Scientist: The target is a SpoIIAA-like protein from Hymenobacter, possibly just one domain of it: MNTVVYDSPGFTLIQDSCQEWLLLEWRGLHDATTIEQCCGIVLENVRRTRYTKILDDASEILDGWRETIDWIEKNFFRRLAAEGVQYVALVNAMDWPARQCMGTLLRHIEQPRVDMFDFDEVAQARTWLQAASTVPAR

The starting nanobody, numbered sequentially rather than by an antibody scheme, is: QVQLVESGGGLVQAGGSLRLSCAASGILSRMNRVAWYRQDPGKQRALVARIRLSGDILYDDSVKGRFTISRDNAKNTVHLQMNSLKPEDTAVYYCNALSLKKREFYWGQGTQVTVSS

Modelled complex:
């Protein structure tokens, strides 16, 4: 069951209650303000659901957030891990400048476990995420 | 200058079908994402379905199995086939498109769908 929890021109958050993961769909231009707002919404919903898996689909994101990469690693990905997220399937951007930002971001992430898939590999990303084993947080 | 035009709305009895179409003055087949939204009076627009250039499709759960989104690249249109219509499907339906190349979102003017019991 796919429930749209939040929707805006640049970002949609979907709760998949059958798979027990959150689906993030990023698109268009973003800056530090919009990134921080959307990441906050994701963190609130991780706390609410206690889901351990995220499908992070950035296939349609554009650039503009390069200077926010350190913040994203420190205040989003580390916080996801602290809140119990164990696996993130990250779907890479189509846009070349955005792919540069994604590559830099991926190199900074130490936790949670993140695997990257190309923009046309969403099905493979879902399969990997389905197969990923989780351990209850304590 | 891209302008989206919706068509195919109207009045239909419950259980009936309608086919909405979205056409563009530009090239809709090059849009990275085309979506249908609905708007109920006094509410924000809600996503109904979207199709990406890759062919990837997402439906809201309320319409899954009843509605089908499709892209016709030859006619440069996107369709929403609406089957098994219910009175709660009554709304104004809008076409929305994203072009990554143009770095823009586009909206149509909307088409009314009314489902009588």
């Amino acid at each position: 069951m796919n429930t749209v929890v939040y929707d805006s021109p640049g970002f949609t958050l979907i709760q998949d209650s059958c798979q027990e993961w959150l689906l993030l769909e990023w698109r268009g231009l973003h800056d530090a303000t919009t990134i921080e707002q959307c990441c906050g919404i994701v963190l609130e919903n991780v706390r609410r659901t206690r889901y351990t898996k995220i499908l992070d689909d950035a296939s349609e994101i554009l650039d503009g957030w390069r200077e926010t990469i350190d913040w994203i690693e420190k205040n989003f990905f580390r916080r996801l891990a602290a809140e119990g997220v164990q696996y993130v399937a990250l779907v890479n951007a189509m846009d070349w400048p955005a792919r540069q930002c994604m590559g830099t971001l991926l190199r900074h992430i130490e936790q949670p476990r993140v695997d990257m898939f190309d923009f046309d590999e969403v099905a493979q990303a879902r399969t990997w995420l389905q197969a990923a084993s989780t351990v209850p947080a304590r | 200058q891209v302008q989206l035009v919706e068509s195919g709305g109207g009045l239909v009895q419950a259980g009936g079908s309608l086919r909405l179409s979205c056409a563009a003055s530009g090239i809709l087949s090059r849009m990275n994402r085309v979506a249908w939204y609905r708007q109920d009076p006094g509410k924000q627009r809600a996503l109904v379905a979207r199709i990406r250039l890759s062919g990837d499709i997402l439906y809201d759960d309320s319409v899954k199995g009843r509605f089908t989104i499709s892209r016709d690249n030859a006619k440069n249109t996107v369709h929403l086939q609406m089957n098994s219509l219910k009175p709660e499907d009554t709304a104004v339906y809008y076409c929305n498109a994203l072009s990554l190349k143009k770095r823009e979102f586009y909206w149509g003017q909307g088409t009314q769908v009314t489902v009588s019991s």

How does it sit?

Colleague: All the structures and binding changes here come from computation, not measurement. The binder's CDR2 meets an acidic patch: Arg50 and Arg52 form salt bridges with the target's Glu25, and Arg52 also reaches Asp57 and Glu60. Nearby, the binder's Leu58 rests on the target's Ile14. CDR3 lays Leu98, Leu100, Arg103 and Phe105 across target loops bearing Pro9, Arg27, Glu60, Leu62 and Asp63. In CDR1, Arg33 lies against the target's Arg27, while framework residues Tyr37 and Asp61 hydrogen-bond to the target's Asp7 and Asn2 backbone, respectively.

Scientist: Each round edits the incumbent, the best design so far. What does Ser29→Phe do in CDR1?

Colleague: Computed binding goes down. Neither side chain has a lasting contact with the target. New contacts appear elsewhere, including the binder's Leu53 against the target's Met94, so the interface doesn't explain the decline. Serine stays.

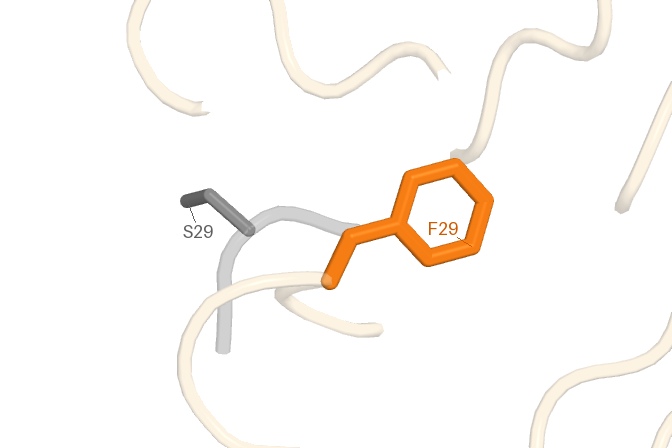
Ser29→Phe, with the old side chain in gray and the new in orange; target residues, blue in close-ups, are too distant to appear. In every panel, a dashed line is a polar contact in that particular model; the text goes by what most predictions agree on, which may be fewer bonds.

Scientist: What about Leu100→Arg in CDR3?

Colleague: Predicted affinity falls sharply. Leucine sits against the target's Glu60 and Leu62, whereas the arginine variant has no reliable pose. A positive charge might seem suited to Glu60, but giving up a compact nonpolar contact probably costs more.

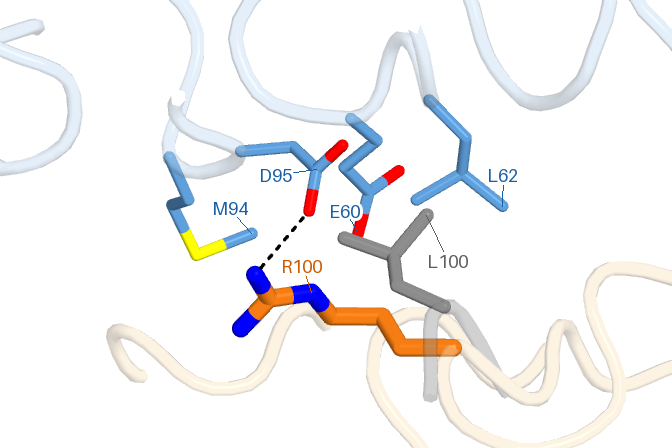
Leu100→Arg beside the target's Glu60, Leu62, Met94 and Asp95.

Scientist: And the opposite charge, Leu100→Glu?

Colleague: It is predicted to bind far worse. Again the pose is too uncertain to read contacts from. Glutamate would be a poor partner for the target's greasy Leu62, and might repel Glu60.

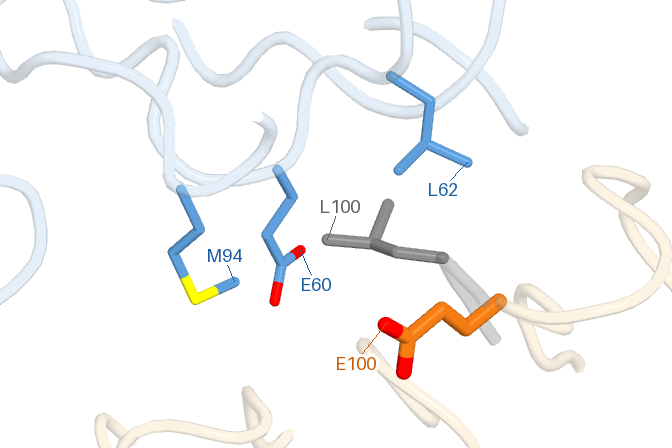
Leu100→Glu with the target's Glu60, Leu62 and Met94.

Scientist: How does Leu100→Lys fare?

Colleague: That is predicted to be very damaging, and it gives no dependable pose. Since both signs of charge do badly, I infer that leucine's nonpolar fit against the target's Glu60 and Leu62 matters more than charge pairing. The incumbent keeps it.

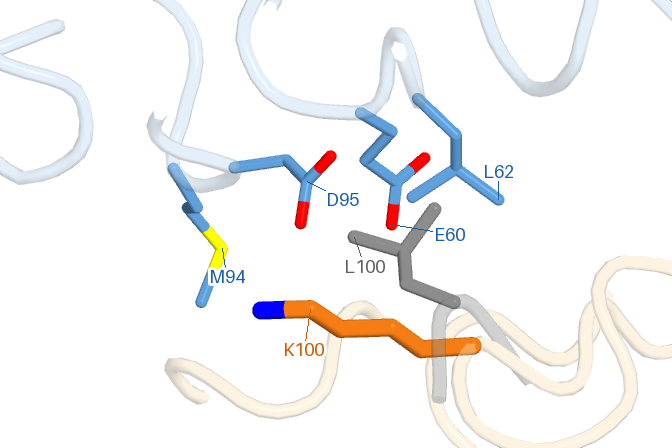
Leu100→Lys near the target's Glu60, Leu62, Met94 and Asp95.

Scientist: Back in CDR1, what happens with Arg30→Pro?

Colleague: Computed binding goes up, and this becomes the incumbent. Neither residue touches the target consistently, so contacts give no explanation. Proline restricts the backbone and could hold the loop in a useful shape, but that is conjecture.

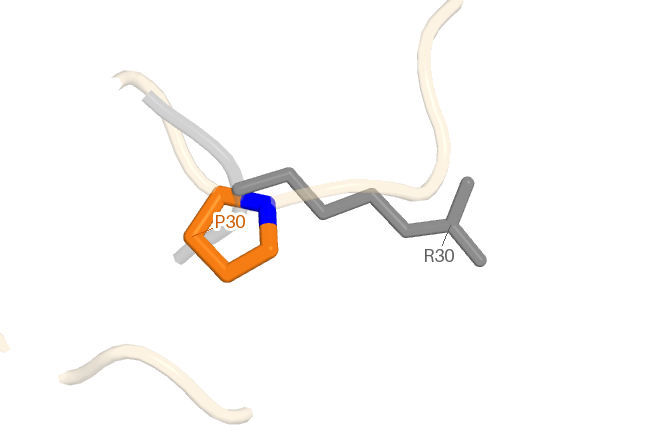
Arg30→Pro, with no target residue near enough to draw.

Scientist: With Pro30 in place, what does Leu98→Arg do in CDR3?

Colleague: Predicted affinity is much lower. The incumbent's leucine leans on the target's Glu60, and the variant can't be placed with confidence. A long, charged side chain may fit poorly here, particularly with the target's Arg27 nearby. Leu98 remains.

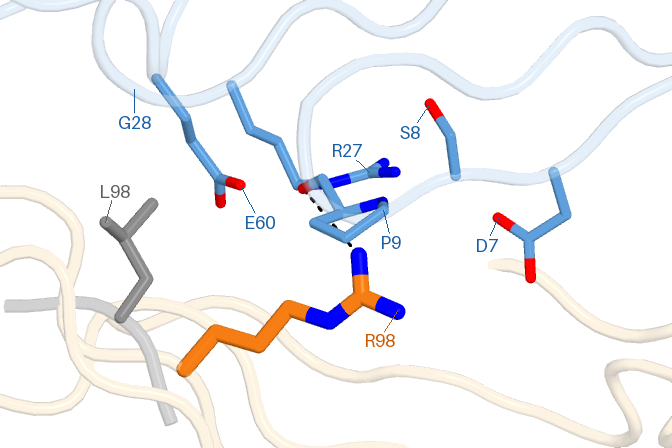
Leu98→Arg among target residues including Asp7, Arg27 and Glu60.

Scientist: Suppose we take a large aromatic, Leu100→Trp?

Colleague: Computed binding drops steeply. In this incumbent, leucine touches the target's Glu60, Leu62 and Met94. Tryptophan keeps Leu62 and Met94 but trades Glu60 for Asp95, and the binder's Arg103 loses its salt bridge to the target's Asp63. The bulky ring seems to disturb the loop's fit, so being hydrophobic is apparently not enough.

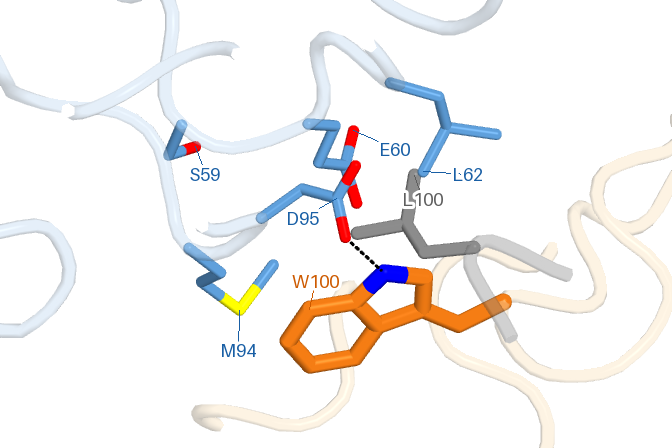
Leu100→Trp with the target's Ser59, Glu60, Leu62, Met94 and Asp95.

Scientist: What comes of the CDR3 charge reversal Glu104→Arg?

Colleague: It is predicted to be advantageous and joins Pro30 in the incumbent. Position 104 has no stable target contact before or after, though the binder's Arg33 gains a salt bridge to the target's Asp7. The effect looks indirect; a more positive binder may suit this largely acidic surface.

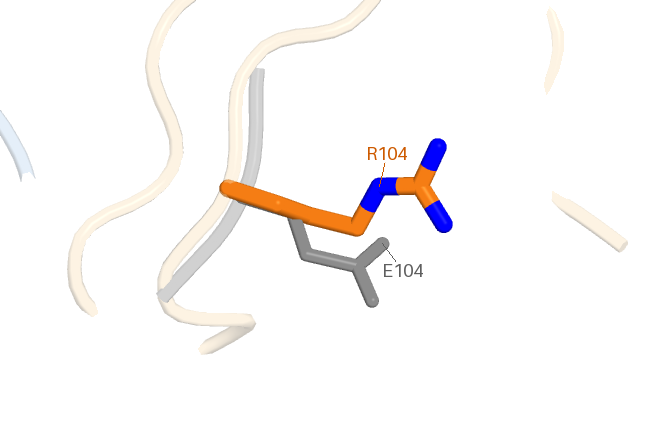
Glu104→Arg, with no target residue within drawing range.

Scientist: And shortening a side chain, with Leu98→Ala?

Colleague: The design is predicted to bind much worse. Leucine now lies against both Arg27 and Glu60 of the target, and alanine holds on to neither. Those charged residues have nonpolar stems that leucine can cover. Taken with the arginine result, this suggests the position needs uncharged bulk.

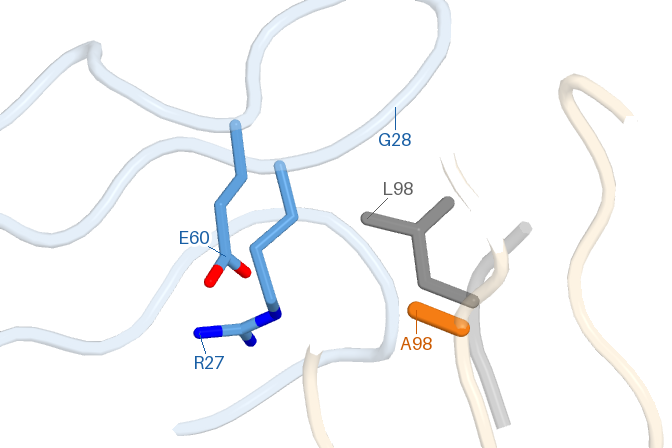
Leu98→Ala beside the target's Arg27, Gly28 and Glu60.

Scientist: Over in CDR2, how does Leu58→Phe do?

Colleague: Predicted affinity falls. Leucine nestles against Val4 and Ile14 on the target's strands. Phenylalanine keeps both and adds Asn2, whose backbone also gains a hydrogen bond from the binder's Asp61. However, the binder's Arg33 and Leu47 both lose hold of the target's Asp7. The ring may shift the binder enough to outweigh its added contact.

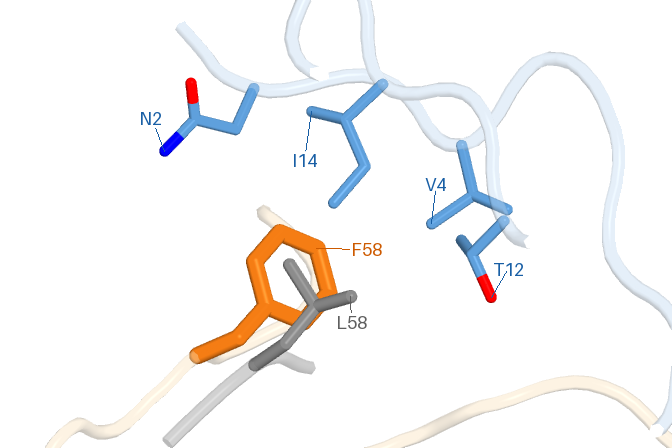
Leu58→Phe with the target's Asn2, Val4, Thr12 and Ile14.

Scientist: What about the smaller Leu58→Val?

Colleague: Computed binding goes down a long way. Valine still touches the target's Ile14 but no longer reaches Val4, which the binder's Leu47 contacts instead. Leucine appears to be the size that spans this patch without crowding it, and it stays.

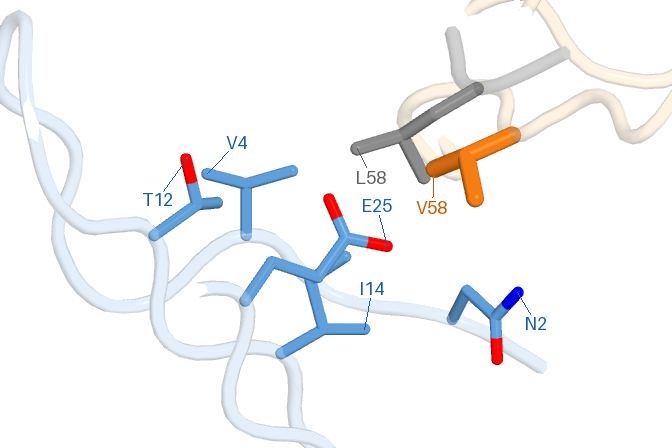
Leu58→Val near the target's Asn2, Val4, Thr12, Ile14 and Glu25.

Scientist: What does Arg33→Thr do in CDR1?

Colleague: Predicted affinity rises, making this the new incumbent. Arginine has a salt bridge to the target's Asp7, but also puts its charge beside the target's Arg27. Threonine gives up the bridge, keeps the contact with Arg27 and the backbone hydrogen bond to the target's Glu60, and adds a further hydrogen bond to Glu60. That bond and relief from repulsion plausibly explain the gain, although the binder's Arg50 now sits near Arg27.

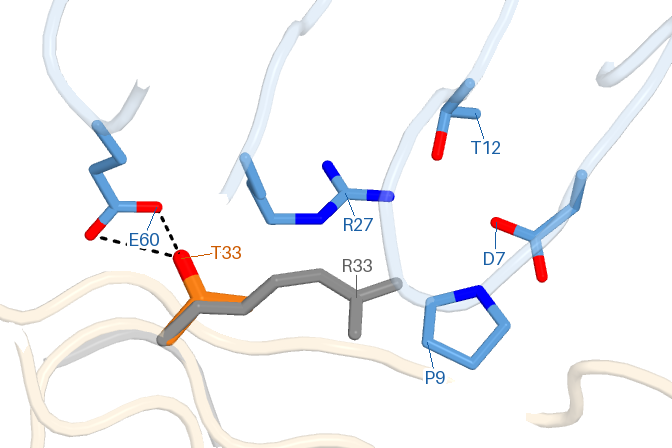
Arg33→Thr among the target's Asp7, Pro9, Thr12, Arg27 and Glu60.

Scientist: On that background, how is Leu100→Tyr?

Colleague: It is predicted to be damaging. Tyrosine retains leucine's contacts with the target's Leu62 and Met94 but misses Glu60, while the binder's Leu98 comes off the target's Arg27. Both aromatics lose Glu60, which suggests that leucine's compact, branched shape matters. It is kept.

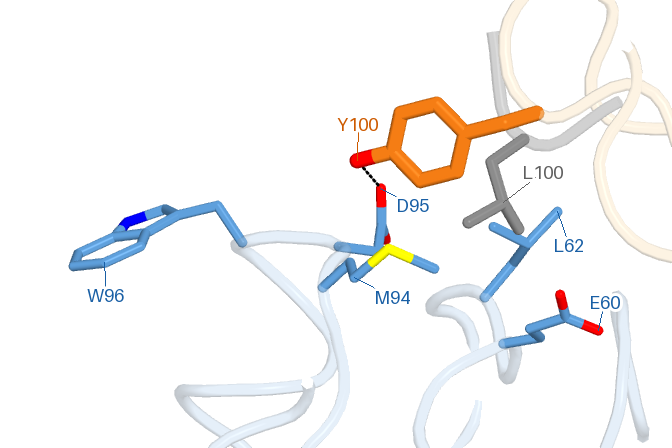
Leu100→Tyr with the target's Glu60, Leu62, Met94, Asp95 and Trp96.

Scientist: What about Ile57→Glu in CDR2?

Colleague: The edit is predicted to be tolerated, with no clear gain, so the incumbent stands. Neither side chain makes a persistent target contact, which probably explains the indifference. The binder's Tyr37 picks up the target's Pro9, to no evident benefit.

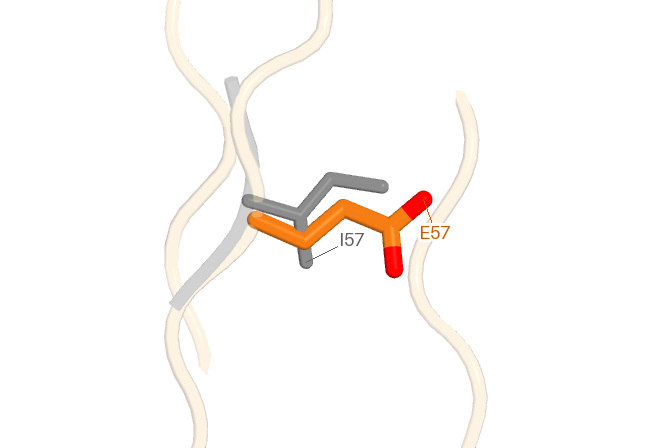
Ile57→Glu, with no target residue close enough to show.

Scientist: And Arg103→Lys in CDR3?

Colleague: Computed binding is about the same, and arginine stays. It rests on the target's Leu62 and forms salt bridges with Asp63 and Asp95. Lysine keeps only the Leu62 contact, so those bridges seem to add little, perhaps because water competes for the charges.

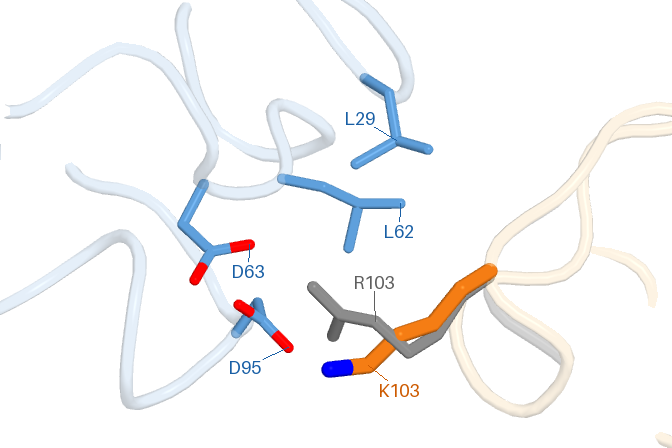
Arg103→Lys beside the target's Leu29, Leu62, Asp63 and Asp95.

Scientist: How does Phe105→Gln fare in the same loop?

Colleague: Predicted affinity hardly moves. Phenylalanine covers the target's Pro9, Gly10, Arg27 and Gly28. Glutamine touches only Pro9 but hydrogen-bonds to its backbone, which may make up for the lost coverage. Phenylalanine remains in the incumbent.

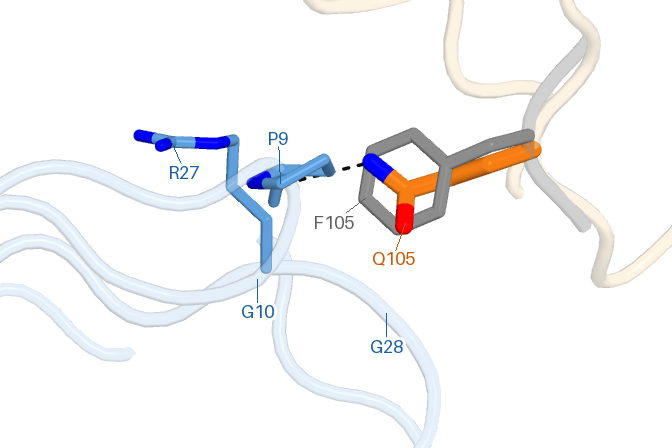
Phe105→Gln with the target's Pro9, Gly10, Arg27 and Gly28.

Scientist: What happens at the acidic patch with Arg52→Lys?

Colleague: It is predicted to bind about equally well, so it isn't adopted. Lysine preserves the salt bridges to the target's Glu25 and Asp57, but loses the Glu60 bridge and a hydrogen bond to Ser59. Meanwhile, the binder's Arg50 moves from the target's Glu25 to Asp7 and Thr12. This charged network seems able to rearrange at little cost.

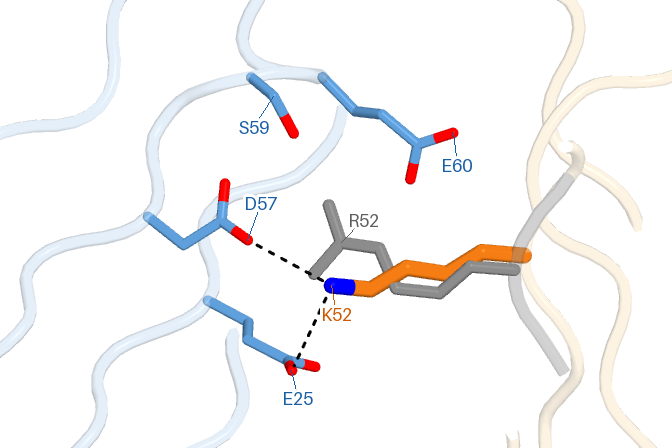
Arg52→Lys near the target's Glu25, Asp57, Ser59 and Glu60.

Scientist: And Asn32→Trp in CDR1?

Colleague: Predicted affinity is lower, and asparagine stays. It only grazes the target's Glu60 and Met94, whereas tryptophan presses on both and on Leu62. The binder's Arg50 switches from the target's Glu25 to Asp7, and its Tyr37 stops lying against Asp7, but those shifts also accompany the tolerated Arg52→Lys. The contacts leave the cause unclear; the ring may crowd the patch that the binder's Leu100 occupies.

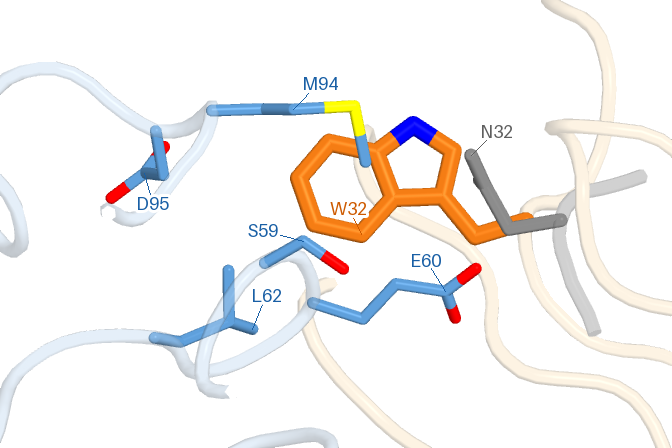
Asn32→Trp with the target's Ser59, Glu60, Leu62, Met94 and Asp95.

Scientist: Which design is best overall, then?

Colleague: The one carrying Arg30→Pro + Arg33→Thr + Glu104→Arg. It is predicted to bind far better than the start, and its interface is modelled with confidence. Its sequence is: QVQLVESGGGLVQAGGSLRLSCAASGILSPMNTVAWYRQDPGKQRALVARIRLSGDILYDDSVKGRFTISRDNAKNTVHLQMNSLKPEDTAVYYCNALSLKKRRFYWGQGTQVTVSS

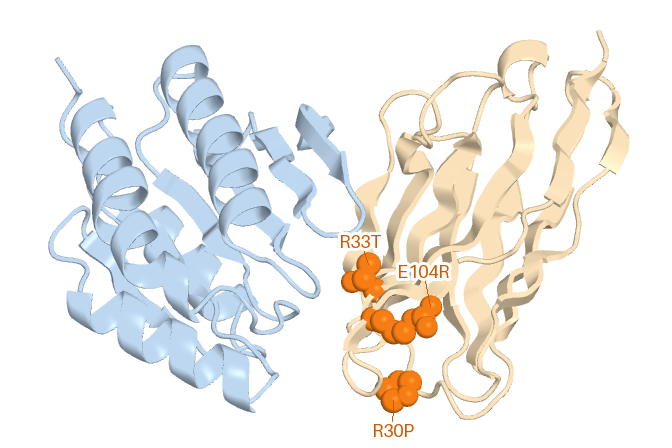
The final complex, with the target in pale blue, the binder in pale orange and the side chains that differ from the start as orange spheres.

Scientist: So what does this target want from a binder?

Colleague: The predictions favor medium-sized nonpolar side chains at the positions that seem to carry the interface. The binder's Leu58 spans the target's Val4 and Ile14, Leu98 covers Arg27 and Glu60, and Leu100 fits against Glu60, Leu62 and Met94. At binder position 33, they prefer small, polar threonine, which hydrogen-bonds to the target's Glu60 without putting a charge beside Arg27.

Arginine or lysine at binder position 52 suits the target's Glu25 and Asp57, though only positive residues are compared there. Position 103 likewise accepts lysine, 105 glutamine and 57 glutamate. Pro30 and Arg104 are favored without steady target contacts of their own.

The predictions argue against charge at binder position 100, arginine at 98, smaller side chains at 58 or 98, and aromatic rings at 29, 32, 58 or 100. On this surface, they reward a close fit more than extra bulk or extra salt bridges.